# Interface changes in a minibinder against a phosphopantetheinyl transferase

The target is a 4'-phosphopantetheinyl transferase domain-containing protein from Streptomyces.

Target sequence: MVAGTDEVLGPVPAYERLLTGVERRRADAFLTPALRADFVAAHVLVRLCAARLLDRPAGSLVLEQRCPGCGSGEHGRPGLAGLPQVYVSLSHTTGVVAAVAGHEPVGVDVERRTLPDSVRGAAGRVLSAAERAAMREHADPDAYFLRQWVRKECFVKLGRTTLGGLAALDLSGLPDESDVPSRHGDLYVLDHTDARRDAVAAVVSTARPRIGAAVPHTGPKHPAGPEHPAGPECPAGPEHPADLQRRST

Starting minibinder, 65 residues: MSEELEALLEQNSKLMEALFEEGVDPDDEEGREARRRLIEIYRKGDAEELSREFFRMMEEFSKRR

In silico complex, binder last:
């Protein structure tokens, strides 16, 4: 799912009551209110994705973290308490957030189309030799770099590479941009461009990502109605109604 | 410059989040020092130093197993 920060946090800050103590401490450590809001929105959105996947109320889900090294719950990768077979990932950038949930390992990353010039100067640390050659021949080299950066962040989140190993990972065999899943080894790569928010995202998973499942329905919330308060069906970008979330406040 | 400063702050924050996910304890001395450096650089409004801090953290992260 890709959404604006303000769309997720909406008119009621009651979403913050969903956060754990660890998440609240992390949120309070951000240097600006805007960065804090982006973090909080991503942590709310991932609960909405998981709630939709599981057909459960978002308020019944407890997001935790587990260190892959030491097993601590005070830091580490996001997961759902008591649901080790459910995988989640989240990402945030300036005013835009993304989240996914699935039954197999999954990673998501989102960036604004405009990166700092100095970050774009990281091409030698991020891109393989083949990718740098492809970037030089590309009609929009900055867009090529951004696409590969976002994809590679998903590989890092899946533990398939490290920040130090990015240049050794060669994704030049993937389509320049694809709105259908492509393959790299045992991984599916789904690209997404949110033109309205000027953002680029990718989803990478061992399972085939579904187009509608990667972008949550975040349309207007309906009043808390009786059972089956589906709200508007997802006829366009937001395909899946967030029916389970309608109970929260 | 303000736009680049805010974009660099976002990139630094994302990298600190990646470190948290890989097991860096934000409350140990290394985590507190990284935060102090980021606060000081941001308050100066020094985009070049913020960019250098981003690459420093990338290098440190790349050394972790």
């Amino acid at each position: 799912m890709v959404a604006g920060t303000d769309e997720v946090l909406g008119p009621v800050p009651a979403y913050e009551r969903l956060l754990t103590g660890v998440e609240r401490r992390r949120a309070d450590a951000f240097l600006t209110p805007a960065l804090r809001a982006d973090f909080v929105a991503a942590h709310v959105l991932v609960r909405l994705c998981a709630a939709r996947l599981l057909d459960r109320p978002a308020g019944s889900l407890v997001l935790e973290q587990r260190c892959p090294g030491c097993g601590s719950g005070e830091h580490g990768r996001p997961g759902l308490a008591g649901l080790p077979q459910v995988y989640v990932s989240l990402s945030h950038t300036t005013g835009v957030v993304a989240a996914v949930a699935g039954h197999e390992p999954v990673g998501v990353d989102v960036e604004r189309r405009t990166l700092p010039d100095s970050v774009r100067g990281a091409a030698g640390r991020v891109l393989s030799a083949a990718e740098r050659a492809a970037m030089r021949e590309h009609a929009d080299p900055d867009a090529y770099f951004l696409r590969q950066w976002v994809r590679k962040e998903c590989f890092v989140k899946l533990g398939r590479t490290t920040l130090g190993g990015l240049a050794a990972l060669d994704l030049s065999g993937l389509p320049d941009e694809s709105d259908v899943p492509s393959r790299h080894g045992d991984l599916y790569v789904l690209d997404h461009t949110d033109a309205r928010r000027d953002a680029v995202a990718a989803v990478v998973s061992t399972a085939r990502p579904r187009i509608g499942a990667a972008v949550p329905h975040t349309g207007p919330k309906h009043p808390a109605g009786p059972e089956h308060p589906a709200g508007p069906e997802c006829p366009a970008g937001p395909e899946h109604p967030a029916d389970l979330q309608r109970r929260s406040t | 410059m303000s736009e680049e400063l805010e974009a660099l702050l976002e990139q630094n924050s994302k990298l600190m989040e990646a470190l948290f996910e890989e097991g860096v304890d934000p409350d140990d001395e290394e985590g507190r020092e990284a935060r102090r450096r980021l606060i000081e650089i941001y308050r100066k409004g020094d985009a070049e130093e913020l960019s250098r801090e981003f690459f420093r953290m990338m290098e440190e992260f790349s050394k972790r197993r």

All structures and binding outcomes are computational predictions, and none has been measured.

## 1. G23→P, R35→S

The variant with G23→P and R35→S scores far below the starting design, which remains the reference. In the reference, the backbone of loop residue G23 hydrogen-bonds to target H75, and R35 on helix 2 bonds to the backbone of target A29. The variant cannot be placed reliably on the target. Proline may restrict the loop, but its effect is inseparable from that of shortening R35.

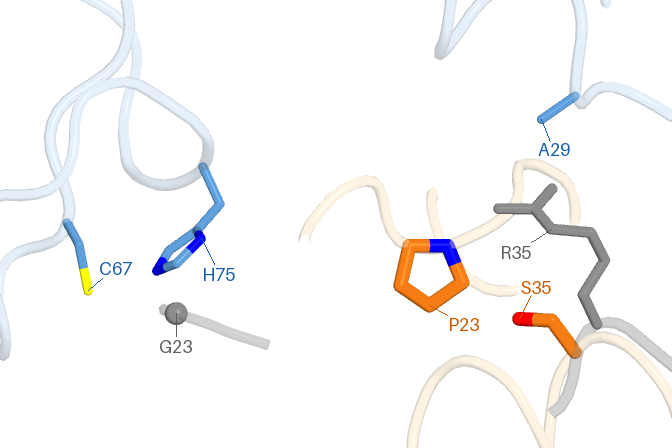
G23→P and R35→S overlaid on the reference pose, with old side chains gray, new ones orange and target A29, C67 and H75 blue. Throughout, dashed lines are the polar contacts of just the one model drawn; the text goes by what most predictions agree on, which may be fewer bonds.

## 2. A7→M, K14→Q, E22→D, V24→H

Together, A7→M, K14→Q, E22→D and V24→H are expected to reduce affinity sharply. Reference K14, on helix 1, forms salt bridges with target D109 and E111, while binder E22 pairs with target R77. Neutral glutamine cannot balance that acidic pair, and aspartate has a shorter reach than glutamate. Either could contribute, although no dependable complex emerges to show it.

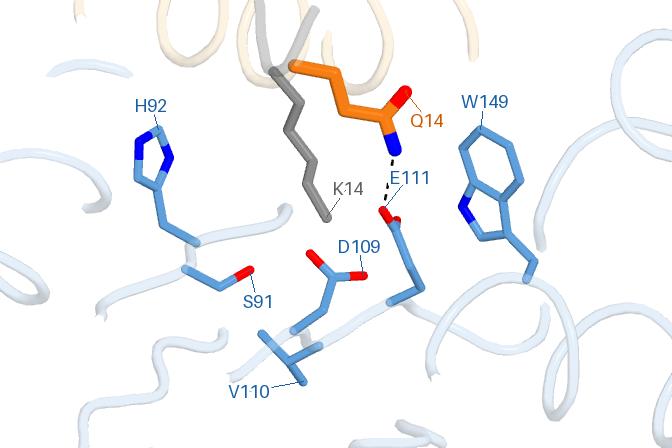
K14→Q beside target D109, V110 and E111.

## 3. L9→T, E17→T, R35→M, E59→R

Predicted binding is greatly reduced by L9→T, E17→T, R35→M and E59→R. In the reference, L9 rests against target L31 and L35, and E17 pairs with target R26. The threonines offer less hydrophobic surface and no charge, while binder R59 could repel target R125. With the binding mode unresolved, these explanations remain tentative.

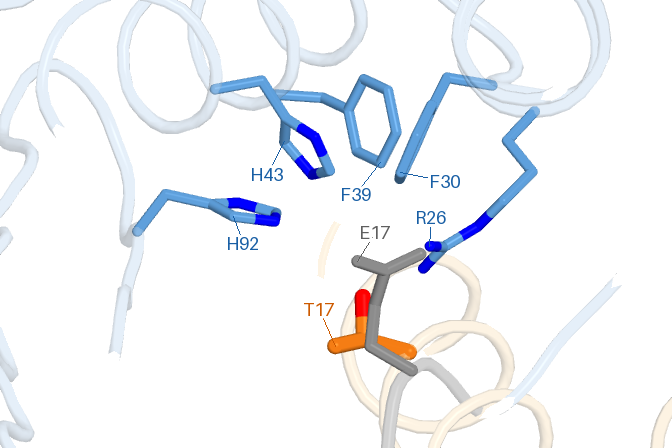
E17→T near target R26, F30 and F39.

## 4. A7→R, Q11→M

Carrying A7→R and Q11→M on helix 1, this variant outperforms the reference in silico and replaces it. Whereas A7 only lies against target P116, R7 forms a salt bridge with target E111, contacts R112 and hydrogen-bonds to the T114 backbone. Position 11 trades its hydrogen bond to target E111 for packing against L115, P116 and V119. The changes plausibly cooperate, with arginine taking over the acidic partner and methionine covering a nonpolar patch. Elsewhere, binder E17 loses contact with target F39, and binder G23 its bond to target H75.

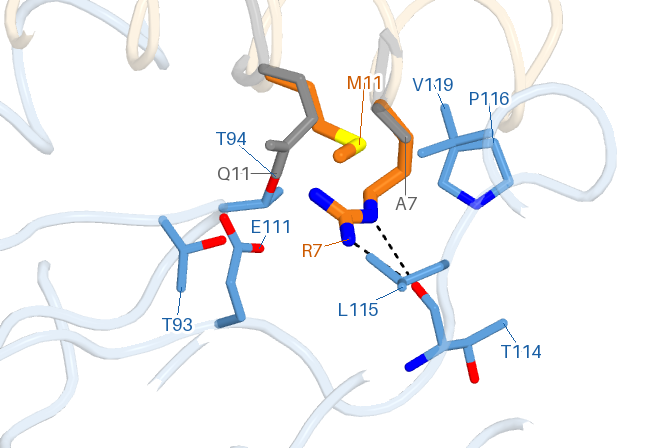
A7→R and Q11→M with target E111, T114, L115, P116 and V119.

## 5. E10→S, E22→Y, R35→M, E59→W

The predicted effect of E10→S, E22→Y, R35→M and E59→W is strongly negative. Reference E10 contacts target L35 and hydrogen-bonds to T93, while binder E59 pairs with target R125. Serine may be too short for the former contacts, and tryptophan cannot form a salt bridge. The variant's placement is uncertain, and no single change can be blamed.

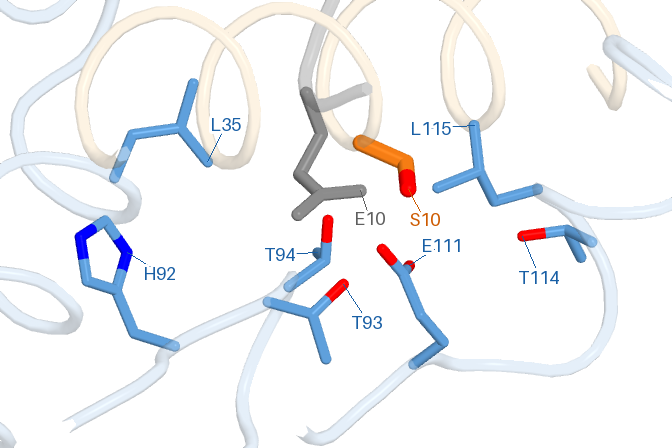
E10→S near target L35, T93 and T94.

## 6. L9→I, L15→N, E17→A, D25→M

With L9→I, L15→N, E17→A and D25→M, the design scores far below the reference. Alanine removes the charge that binder E17 presents to target R26, and asparagine puts a polar group where binder L15 meets target L163. Both losses are plausible causes, but the prediction settles on no credible bound arrangement.

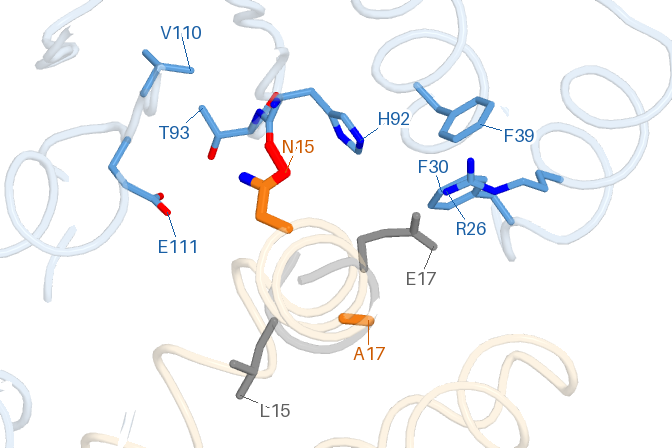
E17→A and L15→N, with target residues including R26, F30 and F39.

## 7. A18→V, G23→Q

The A18→V, G23→Q variant underperforms badly in silico. Reference A18 only grazes target L163, and G23 lightly contacts target C67 and H75. These slight contacts do not explain the result, and the variant has no trustworthy docked structure. As in variant 1, the loop may need the backbone freedom of glycine.

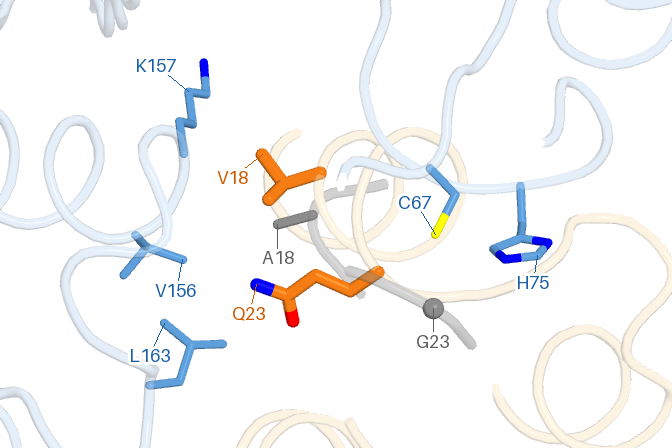
G23→Q and A18→V with target C67, H75 and L163.

## 8. L8→V, L15→W, E21→S, S51→Q

Combining L8→V, L15→W, E21→S and S51→Q is expected to reduce affinity substantially. Where L15 meets only target L163, W15 also reaches W149, K152, E153, V156 and L166, and binder Q51 settles against target S118 and V119. However, V8 loosens contact with target P116, S21 gives up target R77, and binder E10 loses its bond to target T93. The bulky indole may shift helix 1, or the shortened side chains may cost more than it adds.

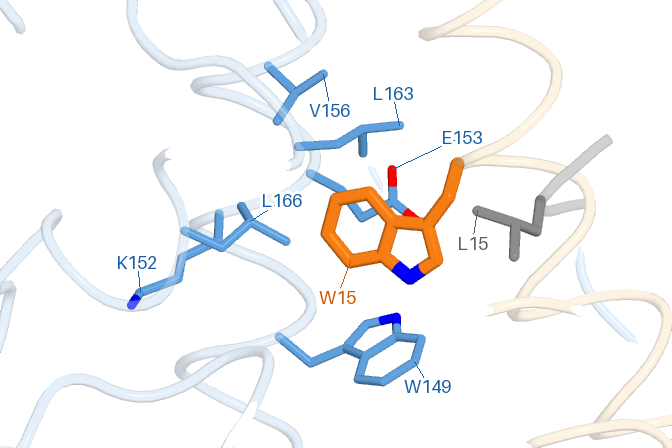
L15→W among target W149, E153, V156 and L163.

## 9. E10→A, E21→K

E10→A with E21→K has a large negative predicted effect. Alanine loses the hydrogen bond to target T93 and only brushes L35 and T94. Binder K21 keeps contact with target G76, but leaves target R77 and approaches K157. Lost packing at position 10 and a positive charge in basic surroundings probably both count against the variant.

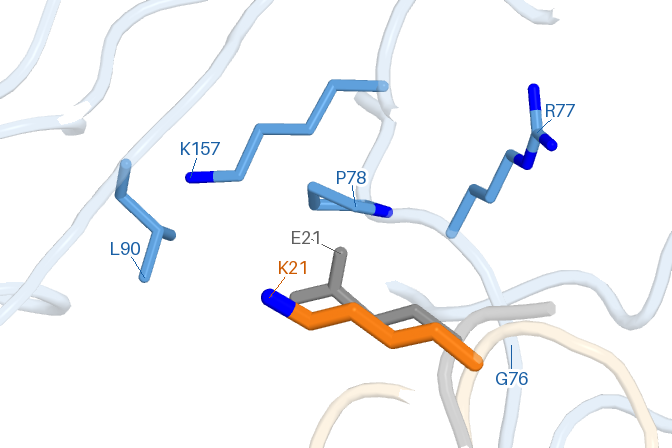
E21→K near target G76, R77 and K157.

## 10. L9→H, E10→Q

Predicted binding is essentially unchanged by L9→H and E10→Q, so neither is kept. Like leucine, H9 lies against target L31 and L35. Q10 preserves packing with target L35 and the bond to T93 while removing a negative charge near target E111. Compared with serine and alanine, this suggests that length and hydrogen bonding matter more here than charge.

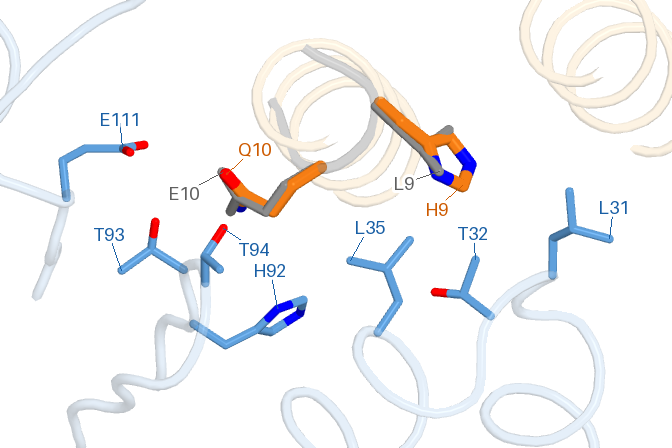
E10→Q and L9→H with target L31, L35, T93 and E111.

## 11. A18→M, I39→K, F55→W, R64→K

With A18→M, I39→K, F55→W and R64→K, predicted binding is improved, and all four changes enter the reference. M18 extends to target E153, V156 and K157, beyond the reach of alanine. On helix 3, F55 meets target G121 and A122, whereas W55 spans V119, A122, R125, V126 and W149. K39 retains contact with target L31, and position 64 has no persistent partner before or after. Broader packing by M18 and W55 likely explains the gain, though neither is tested alone. Binder R35 loses its bond to target A29, suggesting that this bond is dispensable.

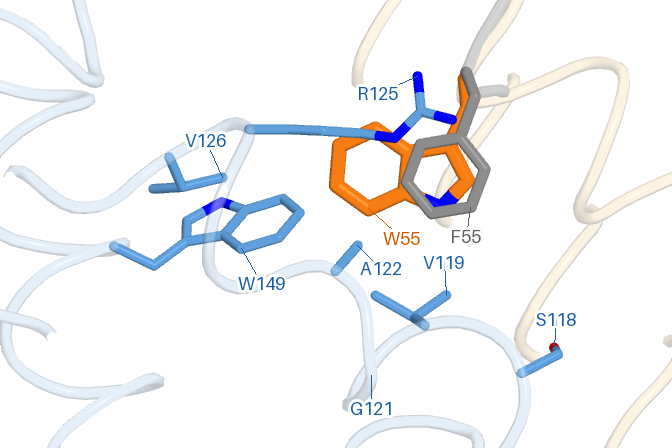
F55→W among target V119, A122, R125, V126 and W149.

## 12. M1→P, M11→R

The M1→P, M11→R variant scores about level with the reference and is not carried forward. Position 1 has no stable target contact. R11 keeps most of methionine's packing, against target L115, P116 and W149, and pairs with E111. Binder R7 meanwhile loses its salt bridge to that residue, so the interaction appears merely to change hands.

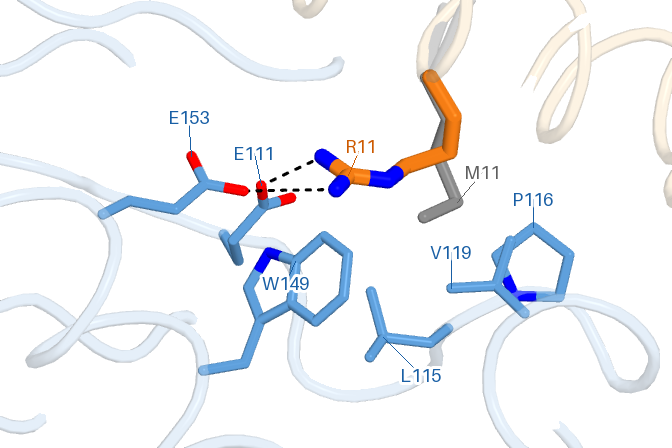
M11→R with target E111, L115, P116 and W149.

## 13. S13→A, S51→L

S13→A and S51→L together are expected to reduce affinity. A13 keeps serine's contact with target F30 and adds L35. L51 still touches target S118 but cannot hydrogen-bond to it as S51 does. That lost bond is a possible cause, although the two changes are not separated.

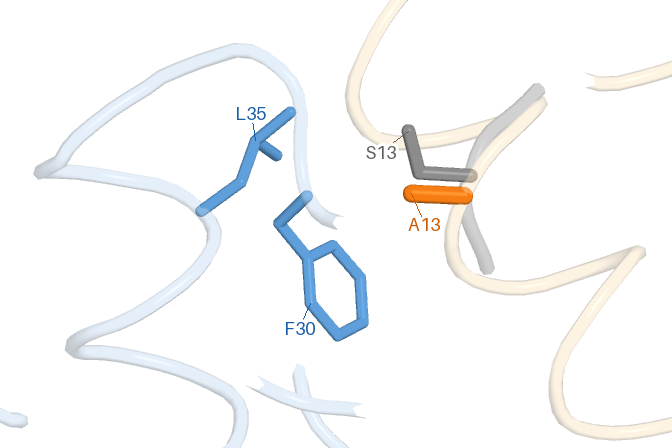
S13→A beside target F30 and L35.

## 14. R7→A, M11→Q, P26→E, S51→R

Predicted binding is severely reduced by R7→A, M11→Q, P26→E and S51→R. The first two undo variant 4, removing the arginine paired with target E111 and the methionine covering target L115, P116, V119 and W149. No convincing pose is found. Because the starting design docks with A7 and Q11, the changes at positions 26 and 51 may also contribute.

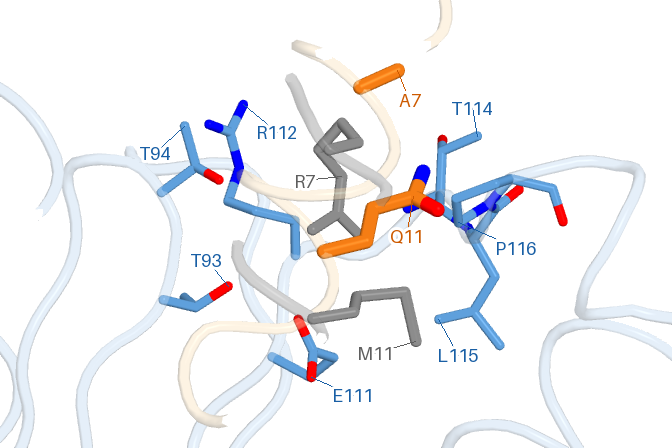
M11→Q and R7→A overlaid on the reference pose, with target E111, T114, L115 and P116.

## 15. E6→Y, R7→Q

The variant bearing E6→Y and R7→Q underperforms the reference in silico. Unlike E6, which has no regular partner, Y6 hydrogen-bonds to target T32 and contacts L35 and T94. Q7 retains the bond to the target T114 backbone but loses the salt bridge to E111. The tyrosine's new contacts apparently do not compensate for that charge pair.

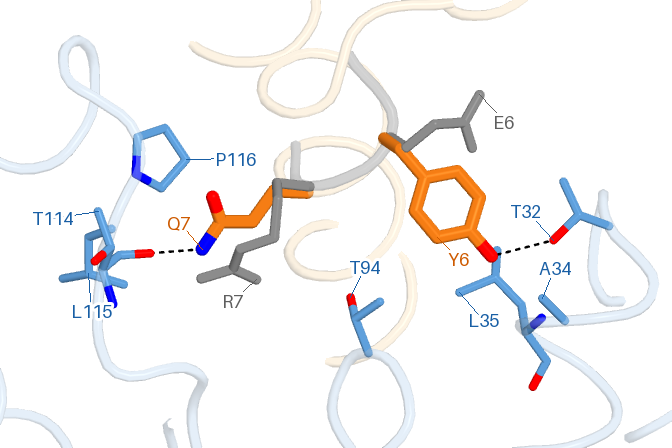
R7→Q and E6→Y with target T32, L35, T94 and T114.

## Final design and target preferences

The best design is variant 11, which scores far above the start and carries A7→R, Q11→M, A18→M, I39→K, F55→W and R64→K.

Final sequence: MSEELERLLEMNSKLMEMLFEEGVDPDDEEGREARRRLKEIYRKGDAEELSREFWRMMEEFSKKR

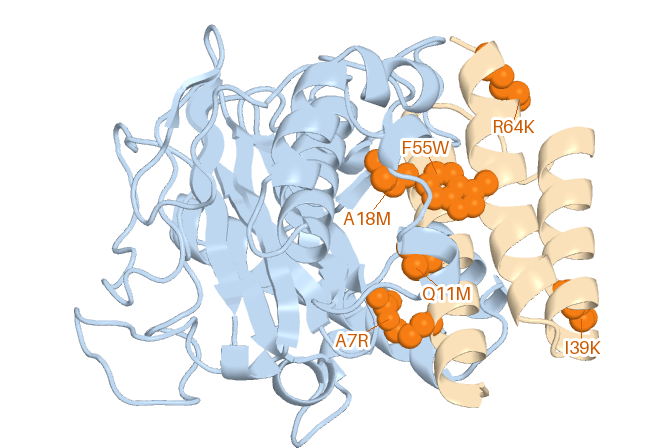
The final complex, with the target pale blue, the binder pale orange and side chains that differ from the start as orange spheres.

The predictions favor a first helix that matches the target's charges. Basic side chains at binder positions 7 and 14 face the acidic target patch of D109 and E111, while glutamates at 17, 21 and 22 meet target R26 and R77. Position 10 suits glutamate or glutamine, both long enough to bond to target T93.

For packing, they favor long, flexible side chains at 11 and 18, against target L115/P116 and V156 respectively, and a large aromatic at 55, beside target V126 and W149. Binder F20, L38 and Y42 also line the interface but are never varied.

Since the changes come in groups, individual preferences remain inferences. The predictions argue against removing the charges at 7, 14 or 17, reversing the charge at 21, shortening residue 10, or replacing L15, G23 or S51. They also disfavor added bulk that comes at the expense of existing salt bridges and hydrogen bonds.